# Nanobody substitutions against a plant ubiquitin-like domain

The starting design was a 122-residue nanobody (VHH) that sat across the helical face and a neighbouring strand of its target, a ubiquitin-like domain-containing protein from land plants (Embryophyta).

Target sequence: MAMYIRVKRDKATYFIQCDPTEKVLEIKQKLHVLIDKPVNDQRLFLMPNGEVLDDSKSLADQKVENDAVVALTLRKG

Starting binder: QVQLQESGGGLVQAGGSLRLSCAVSGSTSTPALMGWYRQAPGKQREFVASITIRGSTLYRDSVKGRFTISRDNAKNTVYLQMNSLKPEDTAVYYCNAVLARRAGGIILLQYWGQGTQVTVSS

Modelled complex:
């Protein structure tokens, strides 16, 4: 079953169809295409509490649910 | 309607090679990301490799140096060259394509193939 997350960076929102068993690293690779920033430059935070998402763990393991809001920041542009 | 068609699976001896192909049809745009996943019986589907429209690659650690992903954007086709195959590479291999769509914002949708069996005998 498809799920979606809303990745927010500044005023932009990206709606990413994904699978709960996907690792965060796979989400970052999708974002790499959209923002032209490699996975190592990206940091993702589960909102509203701002918990840092670990690349090696799945969305489900980190309690990222359908329609979750995930903030994106960059280490260096 | 977007469709993904894998080919190139089969039975091969350990140490051998196979080349998988996956063609994407029914899309008016070149996929932003294409990749390969695999699933062995009784296990979760796992990431193998992906390649962006600009050629940037990501690999599962256990396949680095043995597998090479490439794509032909003119044909909307992704390839996986698998060398030095091991019995633990045995799985159904699934093609994945990610397409971007604009509808008030940017939406990434993903599509899956039906899978092709790869069996590596010892």
């Amino acid at each position: 079953m498809a799920m979606y997350i809303r990745v927010k960076r500044d005023k932009a929102t990206y709606f990413i169809q994904c699978d709960p068993t996907e690792k965060v690293l796979e989400i970052k690779q999708k974002l790499h295409v959209l923002i032209d920033k490699p996975v190592n430059d990206q940091r993702l935070f589960l909102m509203p509490n701002g918990e840092v998402l670990d690349d090696s763990k799945s969305l489900a393991d980190q309690k990222v649910e359908n329609d979750a809001v995930v903030a994106l920041t960059l280490r260096k542009g | 309607q977007v469709q993904l068609q894998e080919s190139g699976g089969g039975l091969v001896q350990a140490g051998g090679s196979l080349r998988l192909s996956c063609a994407v049809s029914g899309s008016t745009s070149t996929p932003a990301l294409m990749g390969w996943y695999r699933q062995a019986p009784g296990k979760q589907r796992e990431f193998v490799a992906s390649i962006t429209i600009r050629g940037s690659t990501l690999y599962r650690d256990s396949v680095k140096g043995r597998f090479t992903i490439s794509r032909d954007n003119a044909k909307n086709t992704v390839y996986l060259q698998m060398n030095s195959l091991k019995p633990e590479d045995t799985a159904v291999y699934y093609c994945n394509a990610v397409l971007a769509r604009r509808a008030g914002g940017i939406i990434l949708l993903q599509y899956w193939g039906q899978g092709t069996q790869v069996t590596v005998s010892s």

All structures, and all verdicts on whether binding rose, fell or held, came from computation rather than measurement. Numbering is sequential along each chain and follows no antibody scheme.

The binder's CDR3 ran along the target strand, with Ile106, Leu108 and Gln110 making backbone hydrogen bonds to the target's Phe15 and Gln17. CDR1, CDR2 and the framework residues Tyr37 and Phe47 covered the target's helix around Glu26, Gln29, Lys30 and Val33. Each mutant was built from, and compared with, the best design up to that point, called the working design.

## 1. L108R

Predicted affinity following L108R, with the starting design as reference, decreased sharply. In CDR3, Leu108 had paired its backbone with the target's Phe15 and Gln17 while its side chain nestled against Ile16, Lys30 and Leu34. The mutant could not be placed reliably. A long, charged arginine probably suited neither this largely nonpolar site nor the nearby lysine.

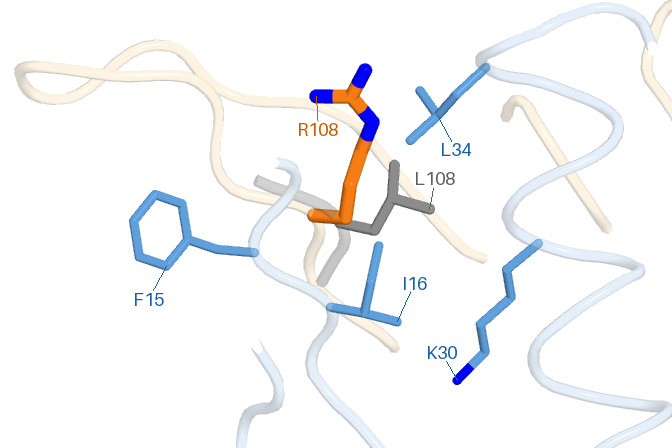
L108R laid onto the earlier pose near the target's Phe15, Ile16, Lys30 and Leu34, with the old side chain gray, the new one orange and target residues blue. Only one of the repeated predictions is pictured each time, with dashes for its possible hydrogen bonds; the text goes by what most predictions agree on, which may be fewer bonds.

## 2. L58F

The short version for L58F: likely better binding. Leu58 in CDR2 had rested on the target's Leu25 and Gln29. Phenylalanine kept Gln29 and exchanged Leu25 for His32 and Val39, while the binder's Phe47 also reached Gln29. The broad ring may have covered this helical surface more fully. The mutant became the working design.

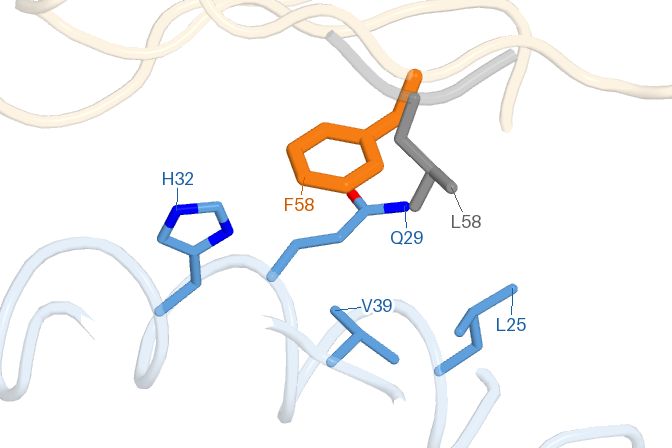
L58F with the target's Leu25, Gln29, His32 and Val39.

## 3. G105Q

With G105Q, the binder was predicted to hold the target more tightly. Gly105 in CDR3 had made no lasting contact, whereas glutamine lay against the target's Phe15. Adding a side chain plausibly extended the interface along the strand. Gln105 was carried forward.

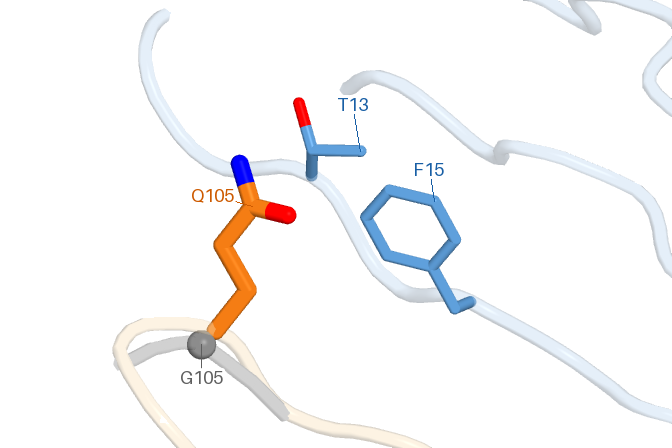
G105Q with the target's Thr13 and Phe15.

## 4. T30S

Predicted affinity after T30S was essentially unchanged. Neither threonine nor serine at this CDR1 position engaged the target consistently, so the lost methyl group probably mattered little. The working design kept Thr30.

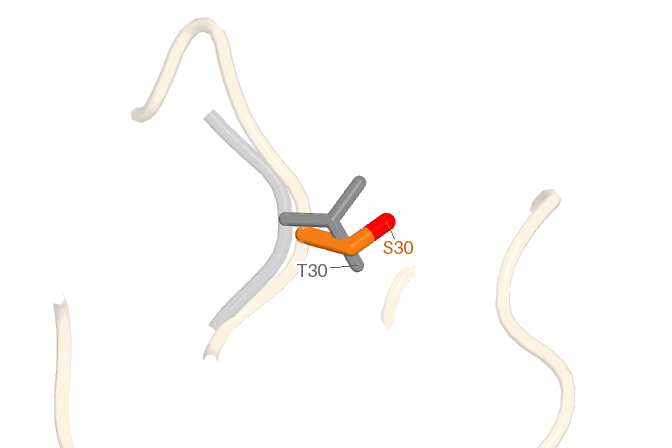
T30S, with no target residue close enough to be drawn.

## 5. S50M

S50M made modelled binding much weaker. Ser50 in CDR2 had hydrogen-bonded to the target's Gln29, and with methionine no dependable complex emerged. The longer side chain may have lacked room against the helix. Ser50 stayed.

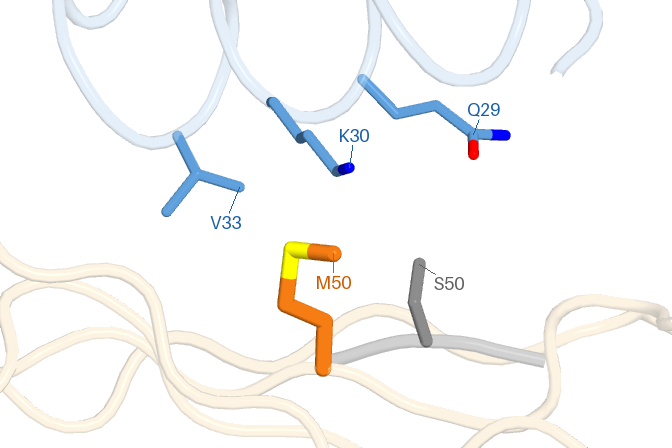
S50M with the target's Gln29, Lys30 and Val33.

## 6. Q105L

Relative to the working design, predicted affinity decreased following Q105L. The binder's Gln105 had leaned on the target's Phe15, but leucine lost that contact and only grazed Thr13. Although more hydrophobic, the shorter, branched side chain apparently fitted the ring less well. It was not adopted.

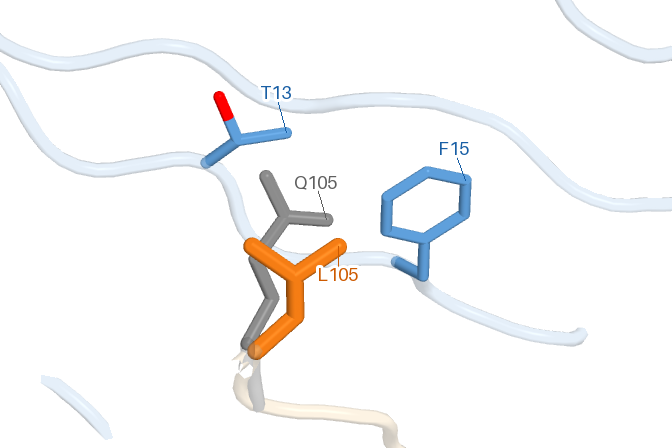
Q105L with the target's Thr13 and Phe15.

## 7. F58M

In short, F58M likely worsened binding. Methionine gave up the ring's contacts with the target's His32 and Val39 and settled on Leu25 and Gln29, as leucine had. A flexible chain may have been a poorer cover for this surface. Phe58 remained.

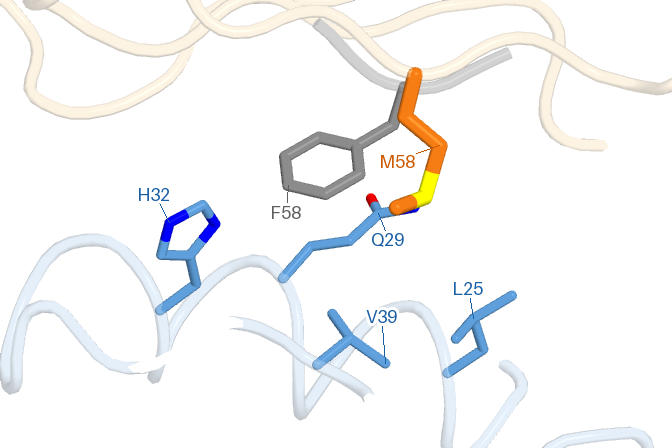
F58M with the target's Leu25, Gln29, His32 and Val39.

## 8. A100L+L109N

The A100L+L109N mutant was predicted to bind more tightly. Both positions lay in CDR3. Ala100 had stayed clear of the target, and leucine just brushed the target's Leu34. Asn109 traded the former leucine's contact with the target's Gln17 for a hydrogen bond to Tyr4, while the binder's Gln110 now rested against Gln17. An amide is a reasonable partner for a tyrosine hydroxyl, but neither substitution was tested alone, so the gain belonged to the pair. Both entered the working design.

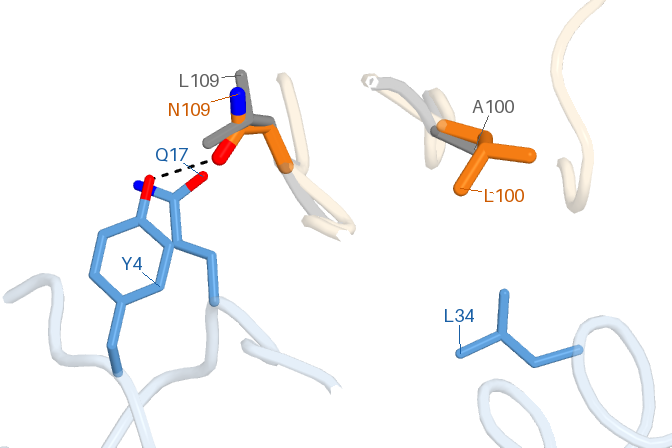
A100L+L109N with the target's Tyr4, Gln17 and Leu34.

## 9. R54S

Computed affinity after R54S was about the same. Arg54 in CDR2 had formed a salt bridge with the target's Asp36, and serine made no persistent contact in its place. Salt bridges exposed to water often add little, which may have been the case here. Arg54 was retained.

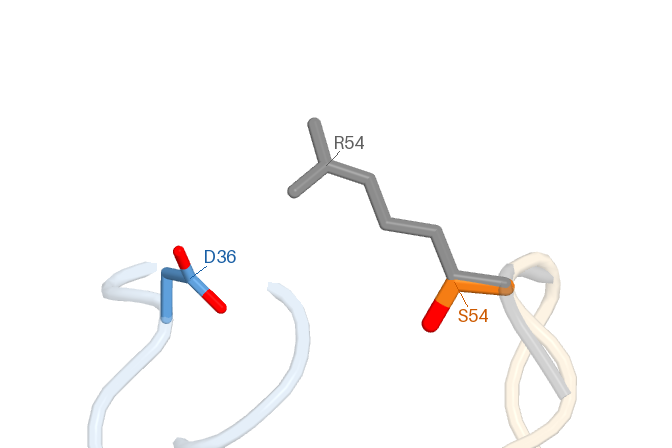
R54S with the target's Asp36.

## 10. F58M+Q110L

F58M+Q110L made predicted binding far weaker. Met58 again left the target's His32 and Val39 for Leu25. In CDR3, Leu110 preserved the backbone bond to the target's Gln17 and touched Gln17 and Cys18, but could not make glutamine's hydrogen bonds to Glu22 and Lys30. Elsewhere, the binder's Phe47 lost Gln29 and its Arg45 gained a salt bridge with Asp19. The drop exceeded that for F58M alone in an earlier background, suggesting that the lost polar bonds added to the cost. The pair was discarded.

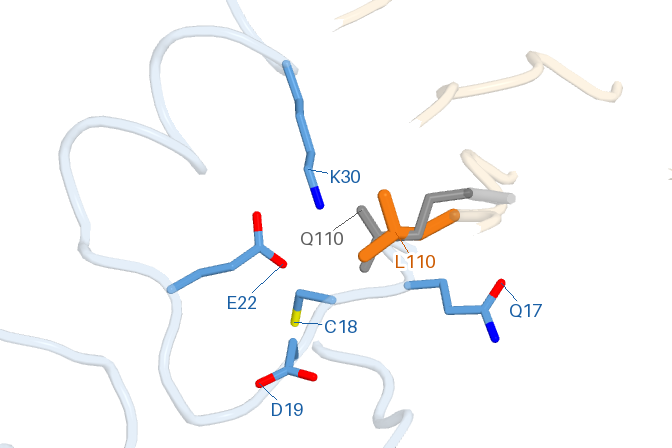
Q110L with the target's Gln17, Cys18, Asp19, Glu22 and Lys30.

## 11. F58I+I106L

Following F58I+I106L, predicted affinity fell below that of the working design. Ile58 touched the target's Leu25, Gln29 and Val39 but missed His32. In CDR3, Leu106 kept the backbone bond to the target's Phe15 and the contact with Tyr14, yet no longer reached Leu34. The binder's Phe47 again lost Gln29, and its Arg45 paired with Asp19. Poorer packing at either substituted position could have been responsible, and neither change was kept.

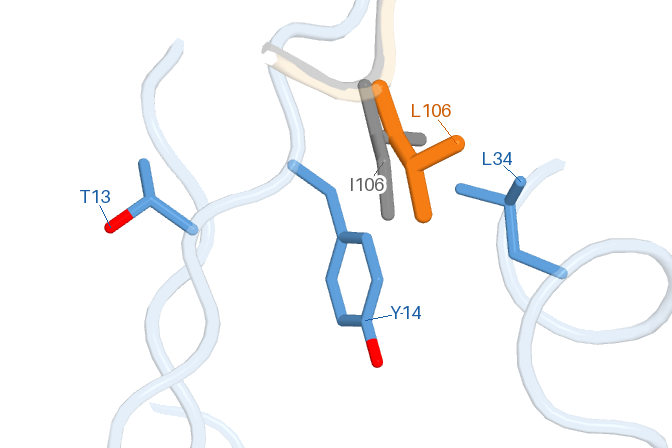
I106L with the target's Thr13, Tyr14 and Leu34.

## 12. S56I+L108D

The short version for S56I+L108D: likely much worse binding. Ser56 in CDR2 had only skimmed the target's His32, whereas Leu108 had occupied the site formed by the target's Ile16, Lys30 and Leu34. The mutant had no trustworthy binding arrangement. Burying a carboxylate there was the likelier problem, though Ile56 could not be cleared of blame. The working design stood.

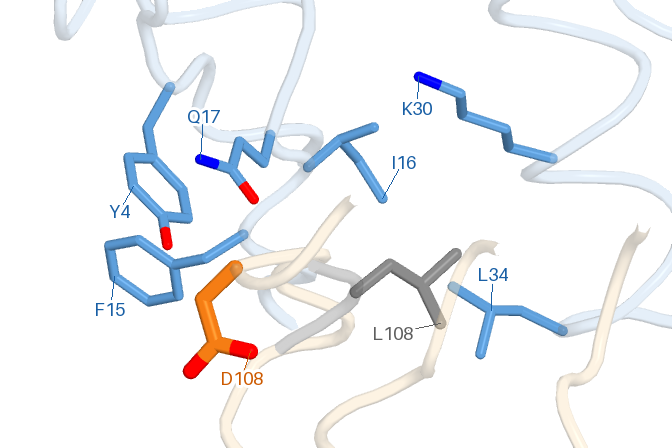
L108D laid onto the earlier pose, with the target's Phe15, Ile16, Gln17, Lys30 and Leu34.

## 13. L108T

With L108T, the binder was expected to hold the target more loosely. Threonine maintained the backbone pairing with the target's Phe15 and Gln17, added a hydrogen bond to the Gln17 backbone and still touched Leu34. However, it lost Ile16 and Lys30. The binder's Leu33 also left Val33, while its Arg45 bridged to Asp19. The new polar bonds apparently did not repay the lost nonpolar packing, and Leu108 stayed.

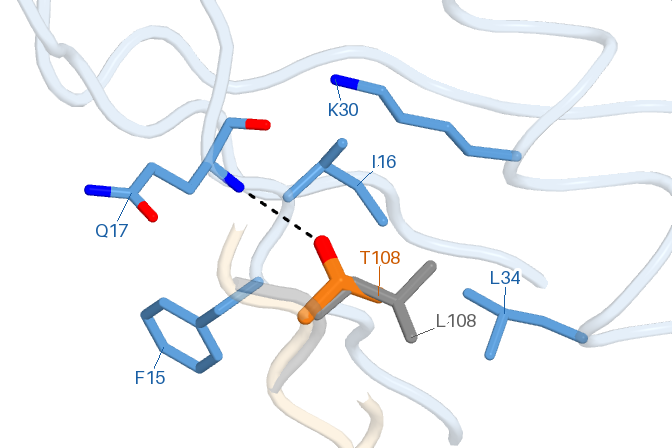
L108T with the target's Phe15, Ile16, Gln17, Lys30 and Leu34.

## 14. F58L+L100I

Predicted affinity after F58L+L100I was roughly unchanged. Leu58 returned to the target's Leu25 and Gln29, giving up His32 and Val39, while Ile100 sat more firmly on the target's Leu34 than leucine had. The binder's Phe47 lost Gln29, its Gln110 lost the bond to Glu22, and its Arg45 paired with Asp19. The substitutions may have offset each other, or each may have mattered little. Neither was adopted.

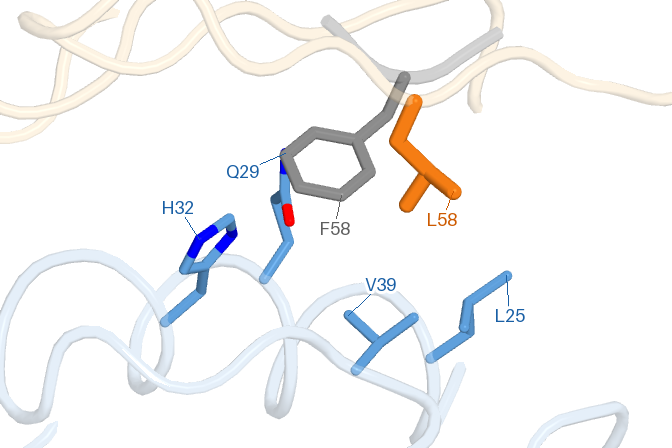
F58L with the target's Leu25, Gln29, His32 and Val39.

## 15. F58T+Q105M

F58T+Q105M weakened modelled binding greatly. Thr58 lost the target's His32 and Val39 and scarcely reached Gln29, whereas Met105 lay against the target's Phe15 as glutamine had. The contacts pointed to the small, polar threonine leaving the helical surface uncovered, although its effect was not isolated. The pair was dropped.

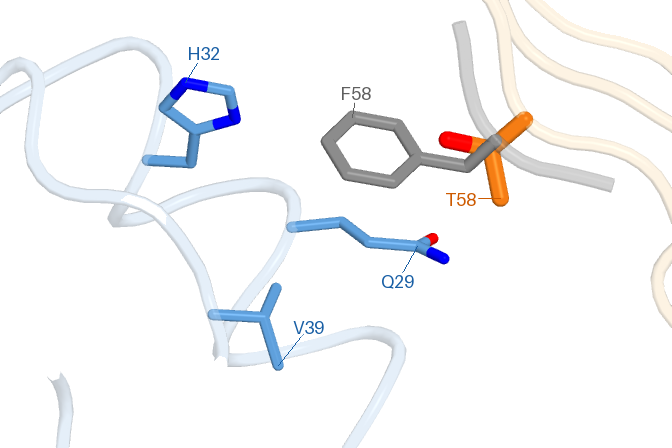
F58T with the target's Gln29, His32 and Val39.

## 16. Q110Y

Against the working design, predicted affinity decreased steeply following Q110Y. The binder's Gln110 had held the target's Gln17 through backbone bonding and packing, and had hydrogen-bonded to Glu22 and Lys30. With tyrosine, the placement of the binder became uncertain. An amide can both donate to a carboxylate and accept from a lysine, an arrangement that a bulky ring probably could not reproduce. Gln110 remained.

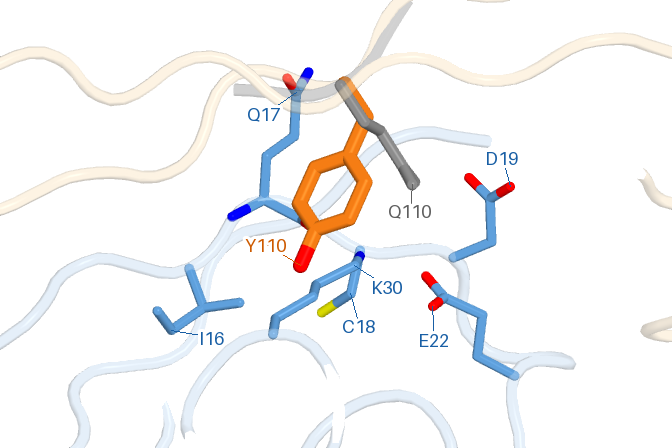
Q110Y laid onto the earlier pose, with the target's Gln17, Cys18, Glu22 and Lys30.

## 17. S50D+L108N

In brief, S50D+L108N likely made binding far worse. The substitutions replaced the serine bonded to the target's Gln29 and the leucine seated against Ile16, Lys30 and Leu34, and no reliable complex resulted. A charge pressed against the helix or a polar amide in the nonpolar site could each have been costly. Neither was carried forward.

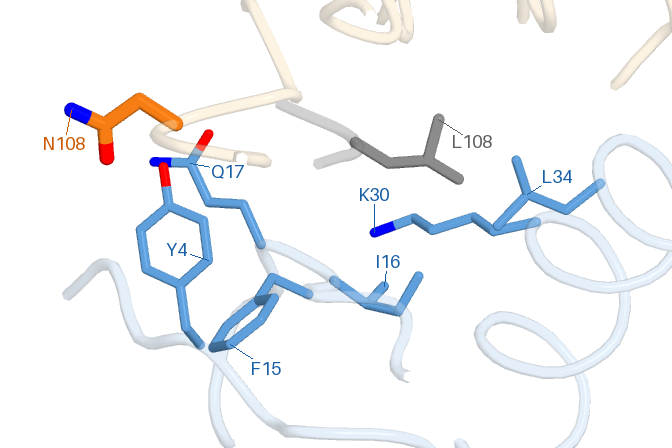
L108N laid onto the earlier pose, with the target's Phe15, Ile16, Gln17, Lys30 and Leu34.

## 18. S50A

The S50A mutant was predicted to bind much like the working design. Alanine lost the hydrogen bond to the target's Gln29 and touched that residue only lightly. Set beside the methionine result, this suggested that small size mattered more than the hydroxyl. Ser50 was left in place.

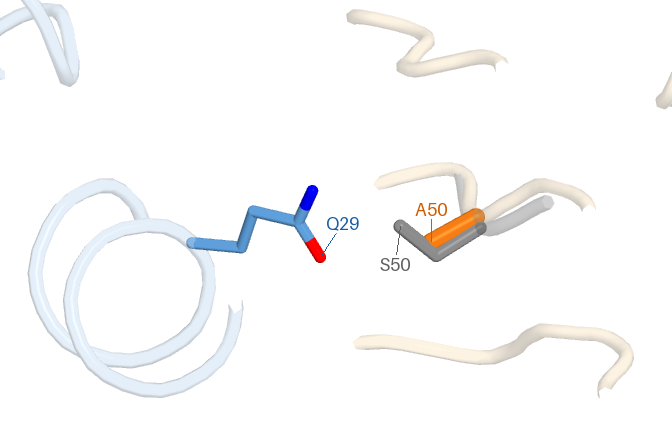
S50A with the target's Gln29.

## 19. F58L

Computed affinity after F58L was about unchanged. Leucine again exchanged the target's His32 and Val39 for Leu25 while keeping Gln29. The binder's Leu33 lost Val33, its Phe47 lost Gln29, and its Gln110 lost the bond to Glu22. The contacts did not explain why this cost so little when L58F had helped earlier, nor why leucine fared better than methionine. The ring's advantage may have depended on the rest of the sequence. Phe58 was kept.

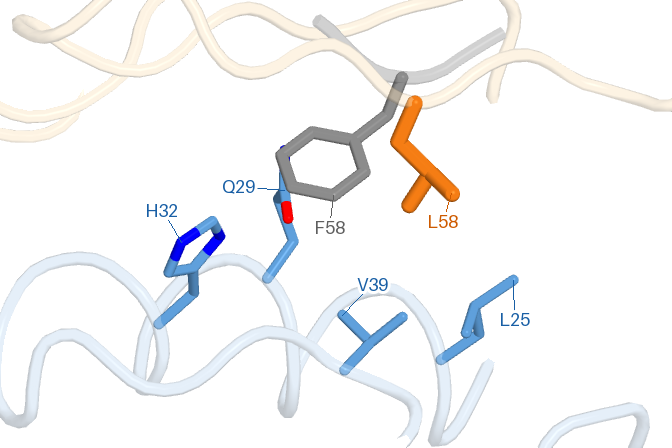
F58L with the target's Leu25, Gln29, His32 and Val39.

## The resulting design

The best design overall was mutant 8, which carried L58F+A100L+G105Q+L109N. It was predicted to bind far better than the starting design, and its interface was modelled with confidence.

Final binder: QVQLQESGGGLVQAGGSLRLSCAVSGSTSTPALMGWYRQAPGKQREFVASITIRGSTFYRDSVKGRFTISRDNAKNTVYLQMNSLKPEDTAVYYCNAVLLRRAGQIILNQYWGQGTQVTVSS

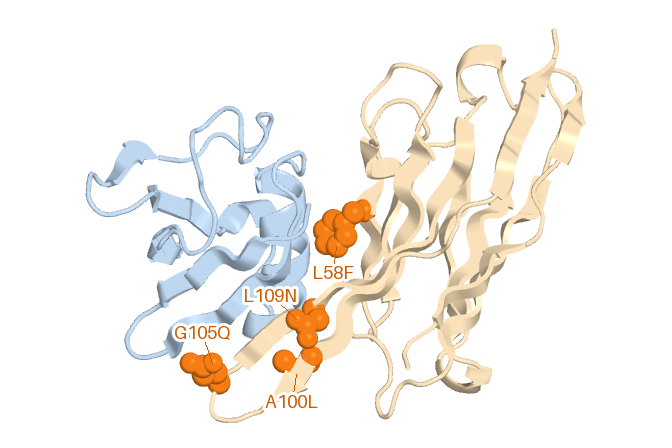
The whole final complex, with the target pale blue, the binder pale orange and the side chains that differ from the start as orange spheres.

## What the predictions favored

The predictions favored a CDR3 paired with the target strand at Phe15 and Gln17 through binder positions 106, 108 and 110. Position 108 called for a nonpolar side chain, leucine being the best tried, against the target's Ile16, Lys30 and Leu34. Position 110 preferred glutamine, near the target's Glu22 and Lys30, and at 105 glutamine against the target's Phe15 outdid glycine and leucine. Leu100 with Asn109 helped as a pair, while Ile106 was challenged only in a double mutant.

On the helix, binder position 50 favored a small residue, serine or alanine, facing the target's Gln29. Position 58 favored a sizeable hydrophobe, with phenylalanine the safest choice and leucine comparable in the final background. Binder positions 30 and 54 tolerated serine.

The substitutions to avoid were charged or polar residues at 108, leucine or tyrosine at 110, leucine at 105, bulk at 50, and methionine or probably a small polar residue at 58.